Mutating a minibinder against a Fis family transcriptional regulator

The target is a Fis family transcriptional regulator from Caballeronia, possibly just one domain of it: MAHVVLFTLFLTEAGHGLLDAAYLRKVEGELAGVLKHGEATGEWGFPSSLIEPLTIIVNEHDRQLHEVRLAEIAAATRRLDQRRAIAMRLADAERTATS

The starting design is a 94-residue helical minibinder: SPSIEELLAEAIKIFLKNGGKLAETVENFAKLAEENLDEDDPDKLYIVKRIMVIRASIPENPKLGKIVEEILGADDPEKEGKAEELVDAILELL

A model of the two together, with the target as the first chain:
């Protein structure tokens, strides 16, 4: 699910969105917080307040896939991979600093 | 004209050749699709885009992640069978 929100955000920033990028960033941050909490605590509660925003985003994501070209999907995938690589380096640095 | 399954299988072979680097696999799959698919077939193009998104989701998907780990750890004779398992698992998500 997190990758769908990020794809929607990245394609919106590239000019292919009907949703506000600020709205997408807010939902992405909330979802990331839910996932981080679940990983840290083993408690996997999913806020009912995210159901409607995520449904809206999934529908927008599907609409974007009908509109955008393959090269734009590939570019969004590269942005996702780069973001994950940065997150992994930051997590490793934090783990090393606390040991 | 190749099928979606044929394009996916070829992209996975390139993935294995490149040591399992997802970024390169996505680029190669997109390139293969652009070179081999008819621009007048929006349903096929939509499915290809869905597959690219599914491949990007592999780090979030424990089932797909396990299959990839098994492929990377397998001896050469077993890799083809496990690659077919990955193709099947991706197609199930469509």
């Amino acid at each position: 699910m997190a990758h769908v929100v990020l794809f929607t955000l990245f394609l919106t920033e590239a000019g292919h969105g009907l949703l506000d990028a600020a709205y997408l960033r807010k939902v992405e941050g909330e979802l990331a917080g839910v996932l981080k909490h679940g990983e840290a605590t083993g408690e996997w509660g999913f806020p009912s307040s995210l159901i409607e925003p995520l449904t809206i985003i999934v529908n927008e994501h599907d609409r974007q896939l009908h509109e955008v070209r393959l090269a734009e999907i590939a570019a969004a995938t590269r942005r996702l991979d780069q973001r994950r690589a940065i997150a992994m380096r930051l997590a490793d640095a934090e783990r090393t600093a606390t040991s | 004209s190749p099928s979606i399954e044929e394009l996916l299988a070829e992209a996975i072979k390139i993935f294995l050749k490149n040591g399992g680097k997802l970024a390169e696999t996505v680029e190669n799959f997109a390139k293969l699709a652009e070179e081999n698919l008819d621009e007048d077939d929006p349903d096929k193009l939509y499915i290809v885009k869905r597959i690219m998104v599914i491949r990007a989701s592999i780090p979030e998907n424990p089932k797909l992640g396990k299959i990839v780990e098994e492929i990377l750890g397998a001896d050469d004779p077993e890799k083809e069978g496990k690659a077919e398992e990955l193709v099947d698992a991706i197609l199930e998500l469509l």

The site is mostly helical. It includes the target's His3 and Phe7 and a stretch from His61 to Arg84, where nonpolar residues such as Leu65, Leu70, Ile73 and Ala74 lie among charged ones such as Asp62, Arg78 and Asp81. The binder meets it with its second and third helices.

No experiment stands behind these structures or outcomes; all are predictions. Each round mutates the working design, the best binder so far, and is compared with it. Mutations are dropped unless said to be carried forward.

Round 1. What happens with asparagine in place of Val48, a third-helix residue resting against target Leu70? Result: The mutation is predicted to impair binding severely, and the binder cannot be placed reliably on the target. A polar amide is probably a poor partner for leucine, which offers it no side-chain hydrogen bond.

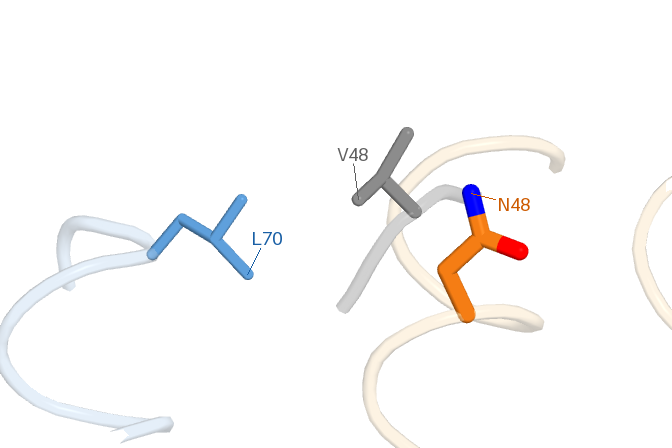
Asparagine in place of Val48 near target Leu70, with the old side chain gray, the new one orange and target residues blue. Only one of the repeated predictions is pictured each time, with dashes for its possible hydrogen bonds; the description keeps to bonds found in a majority of the models.

Round 2. What about histidine in place of Leu22, alanine in place of Val26 and histidine in place of Leu45? On the second helix, Leu22 has no lasting target contact and Val26 meets target Thr77; on the third, Leu45 grazes target Leu70. Result: The trio is predicted to improve binding and is carried forward. Ala26 meets target Ala74 and Thr77, while His22 and His45 brush target Asp81 and Leu70, respectively. Binder Ala23 gains contact with target Arg78 and a backbone hydrogen bond to Asp81, and binder Ala30 reaches target Leu70. The smaller residue at 26 may let the helix settle closer, though this round cannot apportion credit.

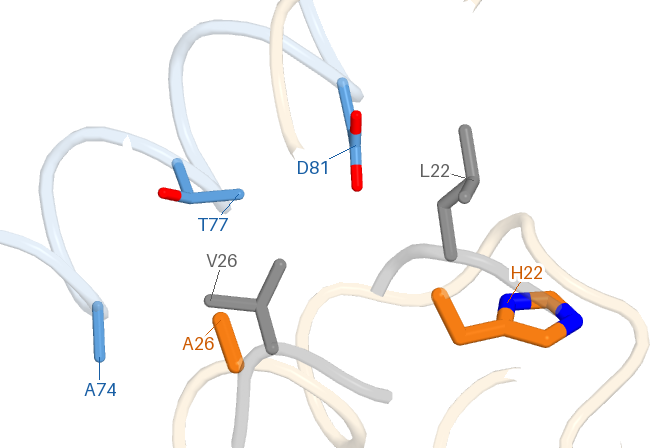
Alanine in place of Val26 and histidine in place of Leu22, with target Ala74, Thr77 and Asp81.

Round 3. How does the binder fare with phenylalanine in place of Met52, which lies against target Ile73 and Ala74? Result: Predicted binding is greatly impaired, and no dependable complex emerges. Both side chains are nonpolar, so shape is the likely issue: methionine can bend into spaces that a rigid ring cannot.

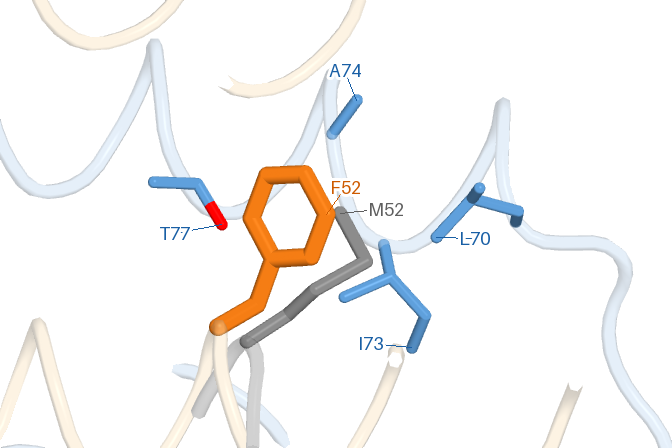
Phenylalanine in place of Met52, with target Leu70, Ile73, Ala74 and Thr77.

Round 4. What follows from lysine in place of His22, glutamine in place of Ser57 and alanine in place of Glu60? His22 brushes target Asp81 and Ser57 touches target His3. Glu60 hydrogen-bonds to that histidine, backbone included, and forms a salt bridge with target Arg84. Result: The set is predicted to impair binding sharply, leaving the binder's position uncertain. Losing the Glu60 carboxylate is a plausible cause, but the other mutations could contribute.

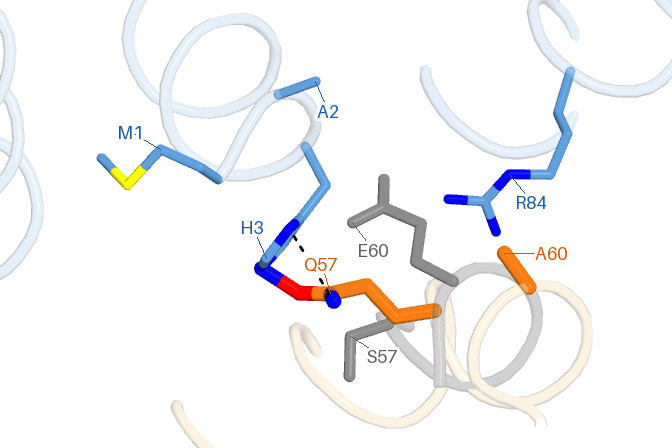
Alanine in place of Glu60 and glutamine in place of Ser57, with target Met1, Ala2, His3 and Arg84.

Round 5. What about glycine in place of Ala30, methionine in place of Tyr46 and methionine in place of Ala56? Ala30 meets target Leu70. Tyr46 lies against target Asp62, Leu65 and His66, hydrogen-bonding to the aspartate. Ala56 touches target Phe7 and makes a backbone hydrogen bond to target Arg84. Result: Binding is predicted to be heavily impaired, with no trustworthy arrangement. A looser helix, a missing hydroxyl or crowding at 56 could each be responsible.

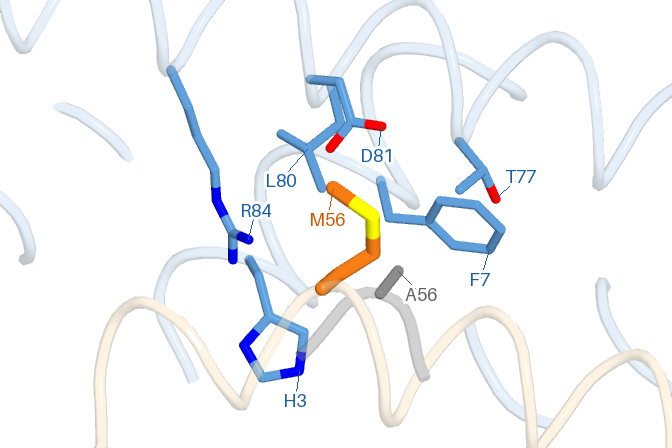
Methionine in place of Ala56, with target Phe7, Thr77, Leu80 and Arg84.

Round 6. What comes of proline in place of His22, alanine in place of Glu24 and aspartate in place of Ser57? His22 skims target Asp81, Glu24 makes no regular target contact, and Ser57 touches target His3. Result: The combination is predicted to impair binding. Asp57 adds a hydrogen bond to target His3 and a salt bridge with Arg84. However, Pro22 is out of contact, binder Ala23 loses target Arg78 and Asp81, and binder Ala26 loses target Ala74. Proline may disturb the second helix enough to outweigh the gains.

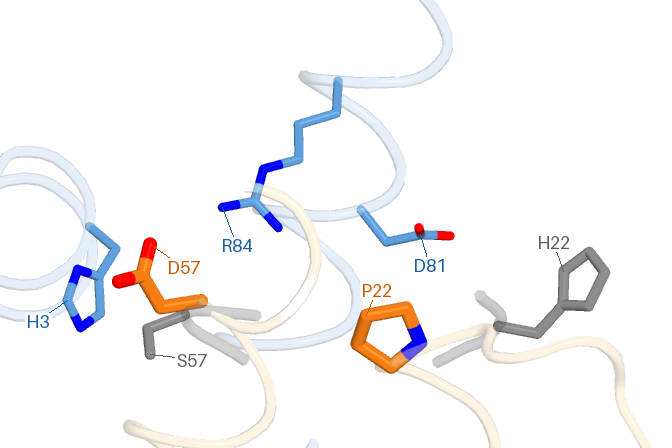
Aspartate in place of Ser57 and proline in place of His22, with target His3, Asp81 and Arg84.

Round 7. And aspartate in place of Ser57 with serine in place of Glu60? Both old residues touch target His3, and Glu60 also pairs with target Arg84. Result: A large impairment of binding is predicted, and the complex is poorly defined. Asp57 allowed a defined interface in round 6, so suspicion falls on losing Glu60, whose reach and charge serine lacks.

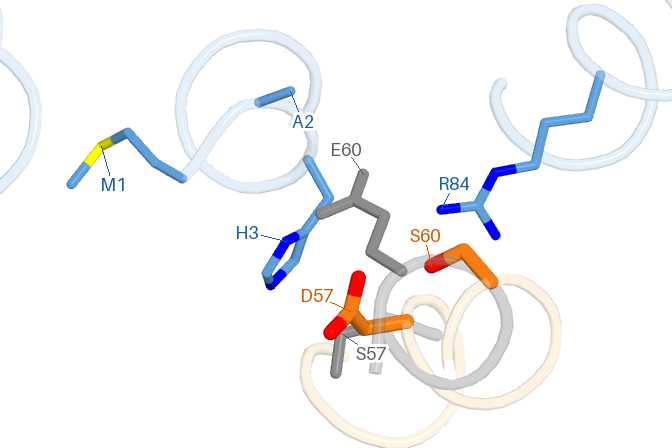
Serine in place of Glu60 and aspartate in place of Ser57, with target Met1, Ala2, His3 and Arg84.

Round 8. What happens with histidine in place of Ala26, phenylalanine in place of Val48 and glutamine in place of Pro59? Ala26 meets target Ala74 and Thr77, Val48 target Leu70, and Pro59 target Arg84. Result: These mutations are predicted to impair binding greatly, and no reliable placement is found. Rings at 26 and 48 may crowd the interface, though no single mutation can be blamed.

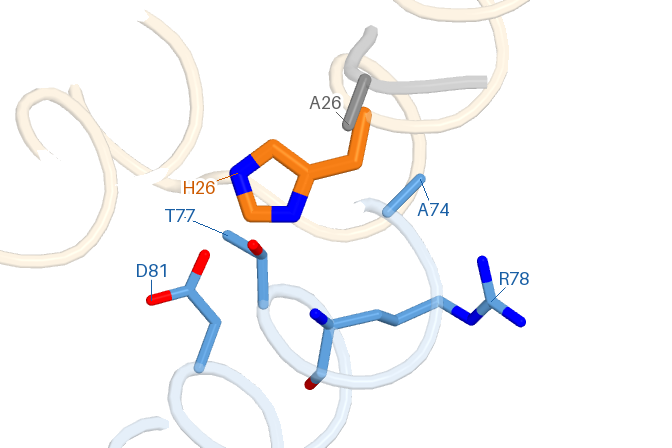
Histidine in place of Ala26, with target Ala74, Thr77, Arg78 and Asp81.

Round 9. How about leucine in place of Ala23 and tyrosine in place of Val53? Ala23 contacts target Arg78 and Asp81, while Val53 sits against target Phe7 and His61. Result: Predicted binding is severely impaired, with the binder's location left in doubt. Both replacements add bulk where the proteins already meet, so either might force them apart.

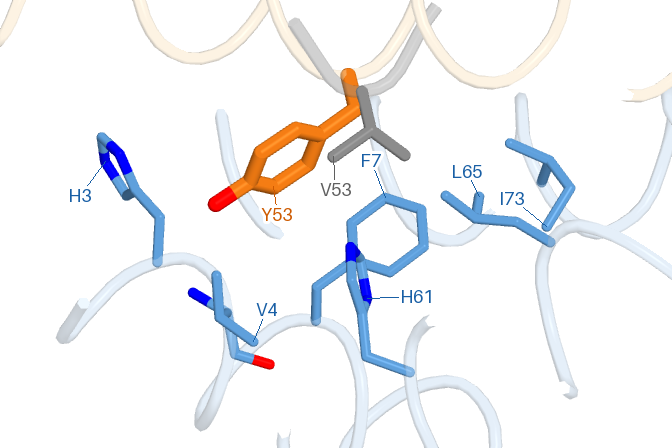
Tyrosine in place of Val53, with target His3, Phe7, His61 and Leu65.

Round 10. What about phenylalanine in place of Leu32, on the second helix, and phenylalanine in place of Val87, on the fifth? Neither old residue keeps contact with the target. Result: The pair is predicted to improve binding and joins the working design. Neither ring engages the target, although binder Glu60 now touches target Ala2. The contacts explain little; firmer packing within the binder is one possibility.

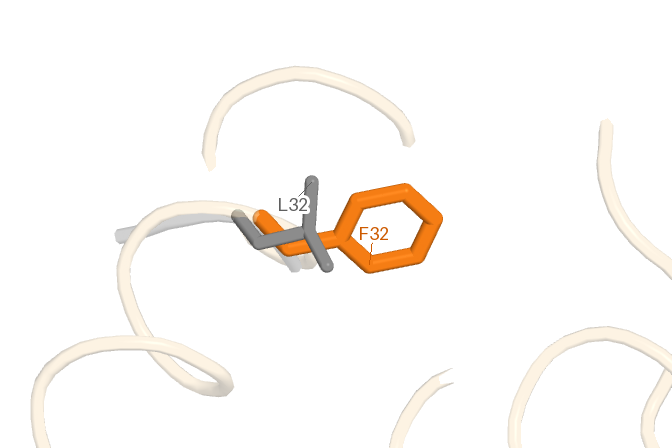
Phenylalanine in place of Leu32, with no target residue close enough to draw.

Round 11. What does glutamate in place of Arg55 do? This third-helix arginine has no consistent contact with the target. Result: The charge reversal is predicted to improve binding and is carried forward. Glu55 also stays clear of the target. Binder Glu60 loses target Ala2, and binder Glu24 comes near the similarly charged target Asp81, neither of which explains the gain. A longer-range electrostatic effect is conceivable.

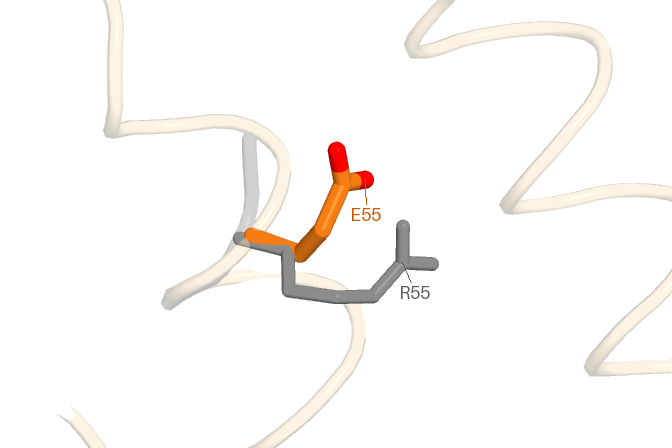
Glutamate in place of Arg55, with no target residue near enough to show.

Round 12. What follows from glycine in place of Ala33 and aspartate in place of Glu34, two second-helix residues that only graze target Leu70? Result: Predicted binding is essentially unchanged, so the working design stands. Both replacements still brush that leucine, suggesting that this edge of the interface tolerates shorter side chains.

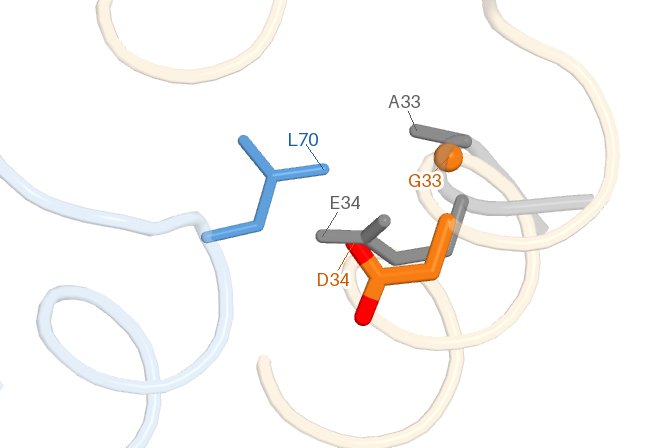
Aspartate in place of Glu34 and glycine in place of Ala33, near target Leu70.

Round 13. And aspartate in place of Glu34 alone, at the same light contact with target Leu70? Result: Again, binding is predicted to stay about level. Asp34 keeps the glancing contact, while binder Glu60 loses a hydrogen bond it had been making to the backbone of target Met1. That bond appears dispensable.

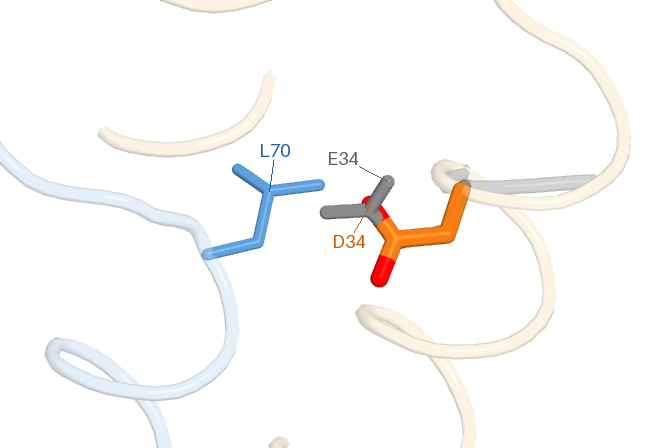
Aspartate in place of Glu34, beside target Leu70.

Round 14. What happens with valine in place of Ala26, restoring the starting residue opposite target Ala74 and Thr77? Result: The reversal is predicted to impair binding. Val26 keeps both partners, and binder Met52 and Ala56 gain target Leu70 and Thr77, respectively. But binder Ala30 loses target Leu70, and the Glu60 bond to target Met1 disappears. Branched valine probably props the second helix away, which supports a role for alanine in round 2.

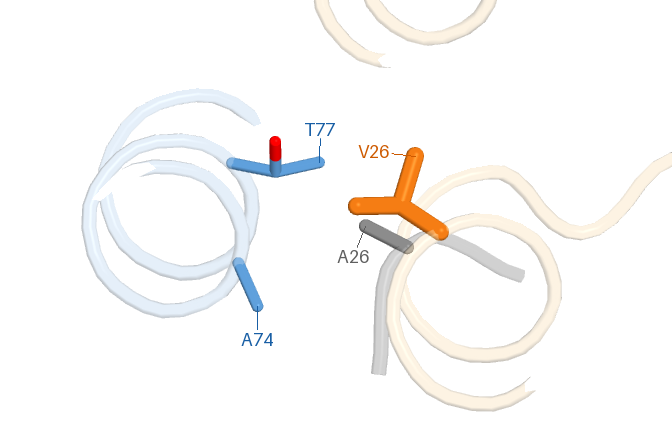
Valine in place of Ala26, with target Ala74 and Thr77.

Round 15. How about threonine in place of Ala23, which touches target Arg78 and makes a backbone hydrogen bond to target Asp81? Result: No appreciable change in binding is predicted, and alanine stays. Thr23 retains those contacts and adds a hydrogen bond to Asp81, while binder Glu24 is no longer near that aspartate. The new bond may merely replace one to water.

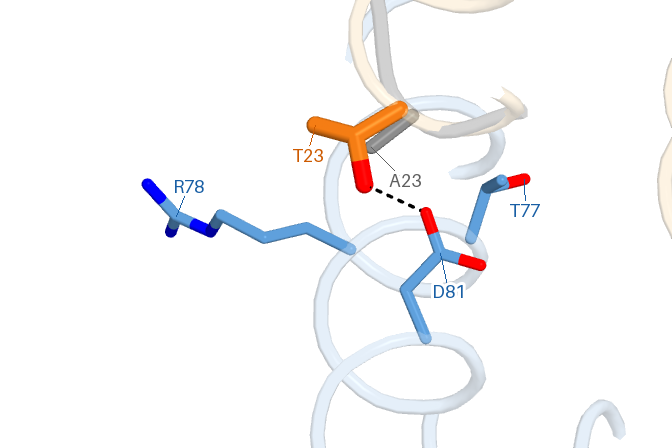
Threonine in place of Ala23, with target Thr77, Arg78 and Asp81.

Round 16. What comes of methionine in place of Val53 and tryptophan in place of Pro59? Val53 meets target Phe7 and His61, and Pro59 rests on target Arg84. Result: The pair is predicted to impair binding considerably. Met53 keeps valine's partners and adds target Leu65, and binder Ser57 gains a hydrogen bond to target His3. Yet Trp59 falls out of contact, binder Arg50 loses target Leu65, and Glu60 loses target Met1. Either larger residue may shift the third helix.

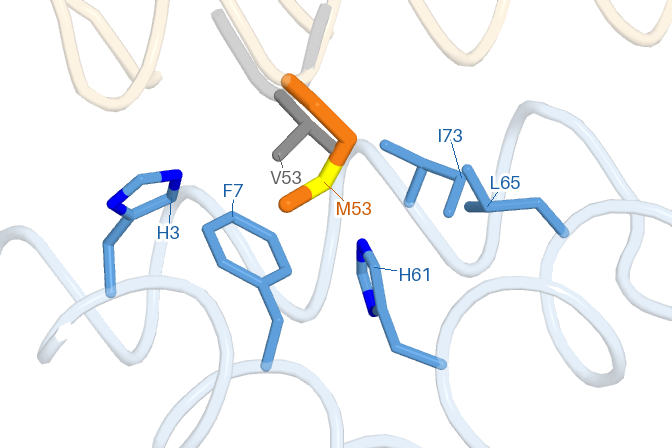
Methionine in place of Val53, with target Phe7, His61, Leu65 and Ile73.

Round 17. What about tyrosine in place of Lys49? The lysine runs along target Leu65, Leu70 and Ile73 and hydrogen-bonds to the backbone of target Leu65 and Val68. Result: Binding is predicted to be drastically impaired, and the binder finds no convincing position. Lysine offers a flexible nonpolar stem tipped with an amine suited to backbone carbonyls, a combination that tyrosine probably cannot reproduce.

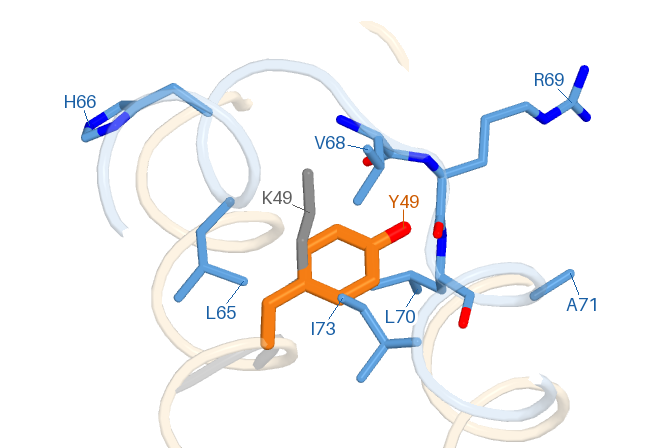
Tyrosine in place of Lys49, laid onto the earlier design's pose, with target Leu65, Val68, Leu70 and Ile73.

Round 18. What follows from lysine in place of Ala33 and glutamine in place of Val53? Ala33 skims target Leu70, and Val53 lies against target Phe7 and His61. Result: A steep impairment of binding is predicted, without a well-defined complex. Glutamine may be too long and polar for valine's spot, though the lysine could also be at fault.

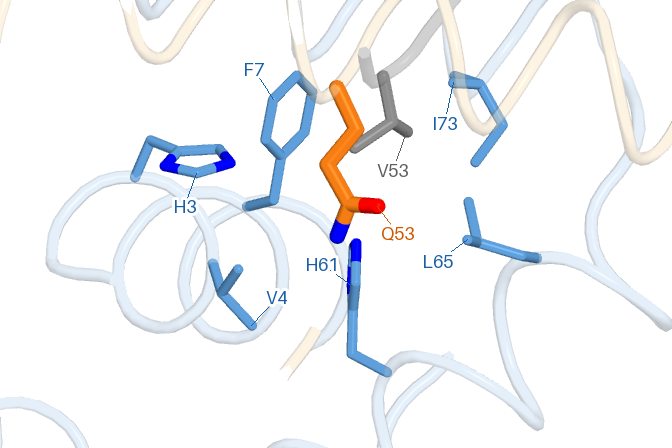
Glutamine in place of Val53, with target His3, Phe7, His61 and Leu65.

Round 19. What does asparagine in place of Ala56 do, where alanine touches target Phe7 and bonds through its backbone to target Arg84? Result: It is predicted to impair binding greatly. Asn56 keeps those contacts, reaches target Thr77 and adds a hydrogen bond to Arg84, but binder Glu60 loses its bonds to the backbone of target Met1 and His3. As may be true of methionine in round 5, the side chain seems too large for this spot.

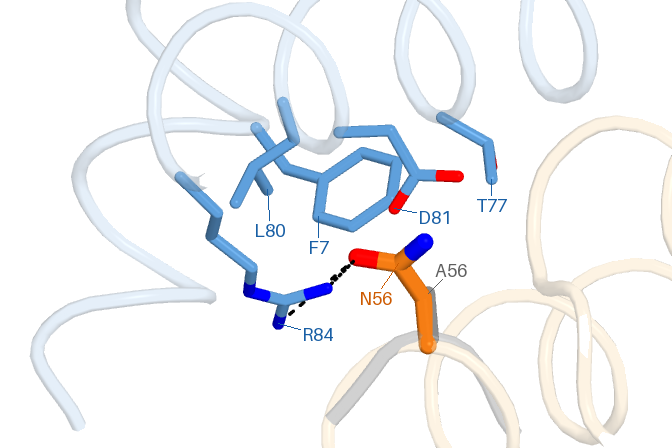
Asparagine in place of Ala56, with target Phe7, Thr77, Leu80 and Arg84.

The best design overall is the one from round 11. It carries His22, Ala26, Phe32, His45, Glu55 and Phe87, and is predicted to bind far better than the start, with a confidently modelled interface.

Its sequence is: SPSIEELLAEAIKIFLKNGGKHAETAENFAKFAEENLDEDDPDKHYIVKRIMVIEASIPENPKLGKIVEEILGADDPEKEGKAEELFDAILELL

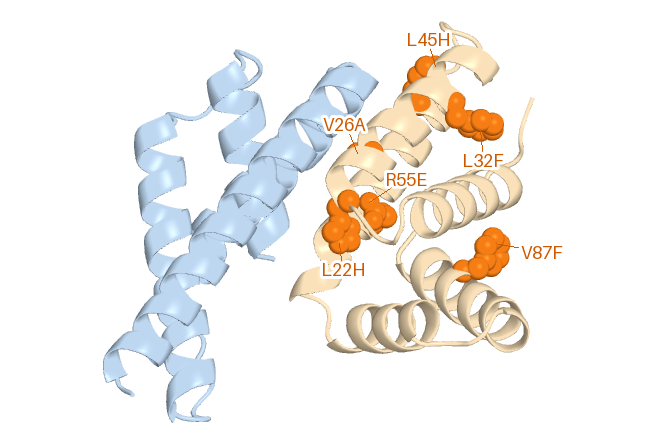
The whole final complex, with the target pale blue, the binder pale orange and side chains that differ from the start as orange spheres.

So what does this target want? On the binder's third helix, the predictions favor nonpolar Val48 against target Leu70, flexible Met52 against target Ile73 and Ala74, and Lys49 reaching the backbone of target Leu65 and Val68. They also favor little bulk at 56, beside target Phe7. The case for Tyr46 at target Asp62, compact Val53 at target Phe7 and His61, and acidic Glu60 between target His3 and Arg84 is less direct, since these changed only alongside other residues.

On the second helix, the predictions favor small side chains: alanine at 26 facing target Ala74 and Thr77, and alanine or threonine at 23 by target Arg78 and Asp81. Binder Glu27, never mutated, forms a salt bridge with that arginine. Positions outside the interface deserve attention too, given the predicted gains from Glu55 and from Phe32 with Phe87.

The predictions argue against rings at 49 and 52, asparagine at 48 or 56, and enlarging residue 26. An extra hydrogen bond is not enough reason to accept a mutation here, because preserving the close fit of both helices appears to matter more.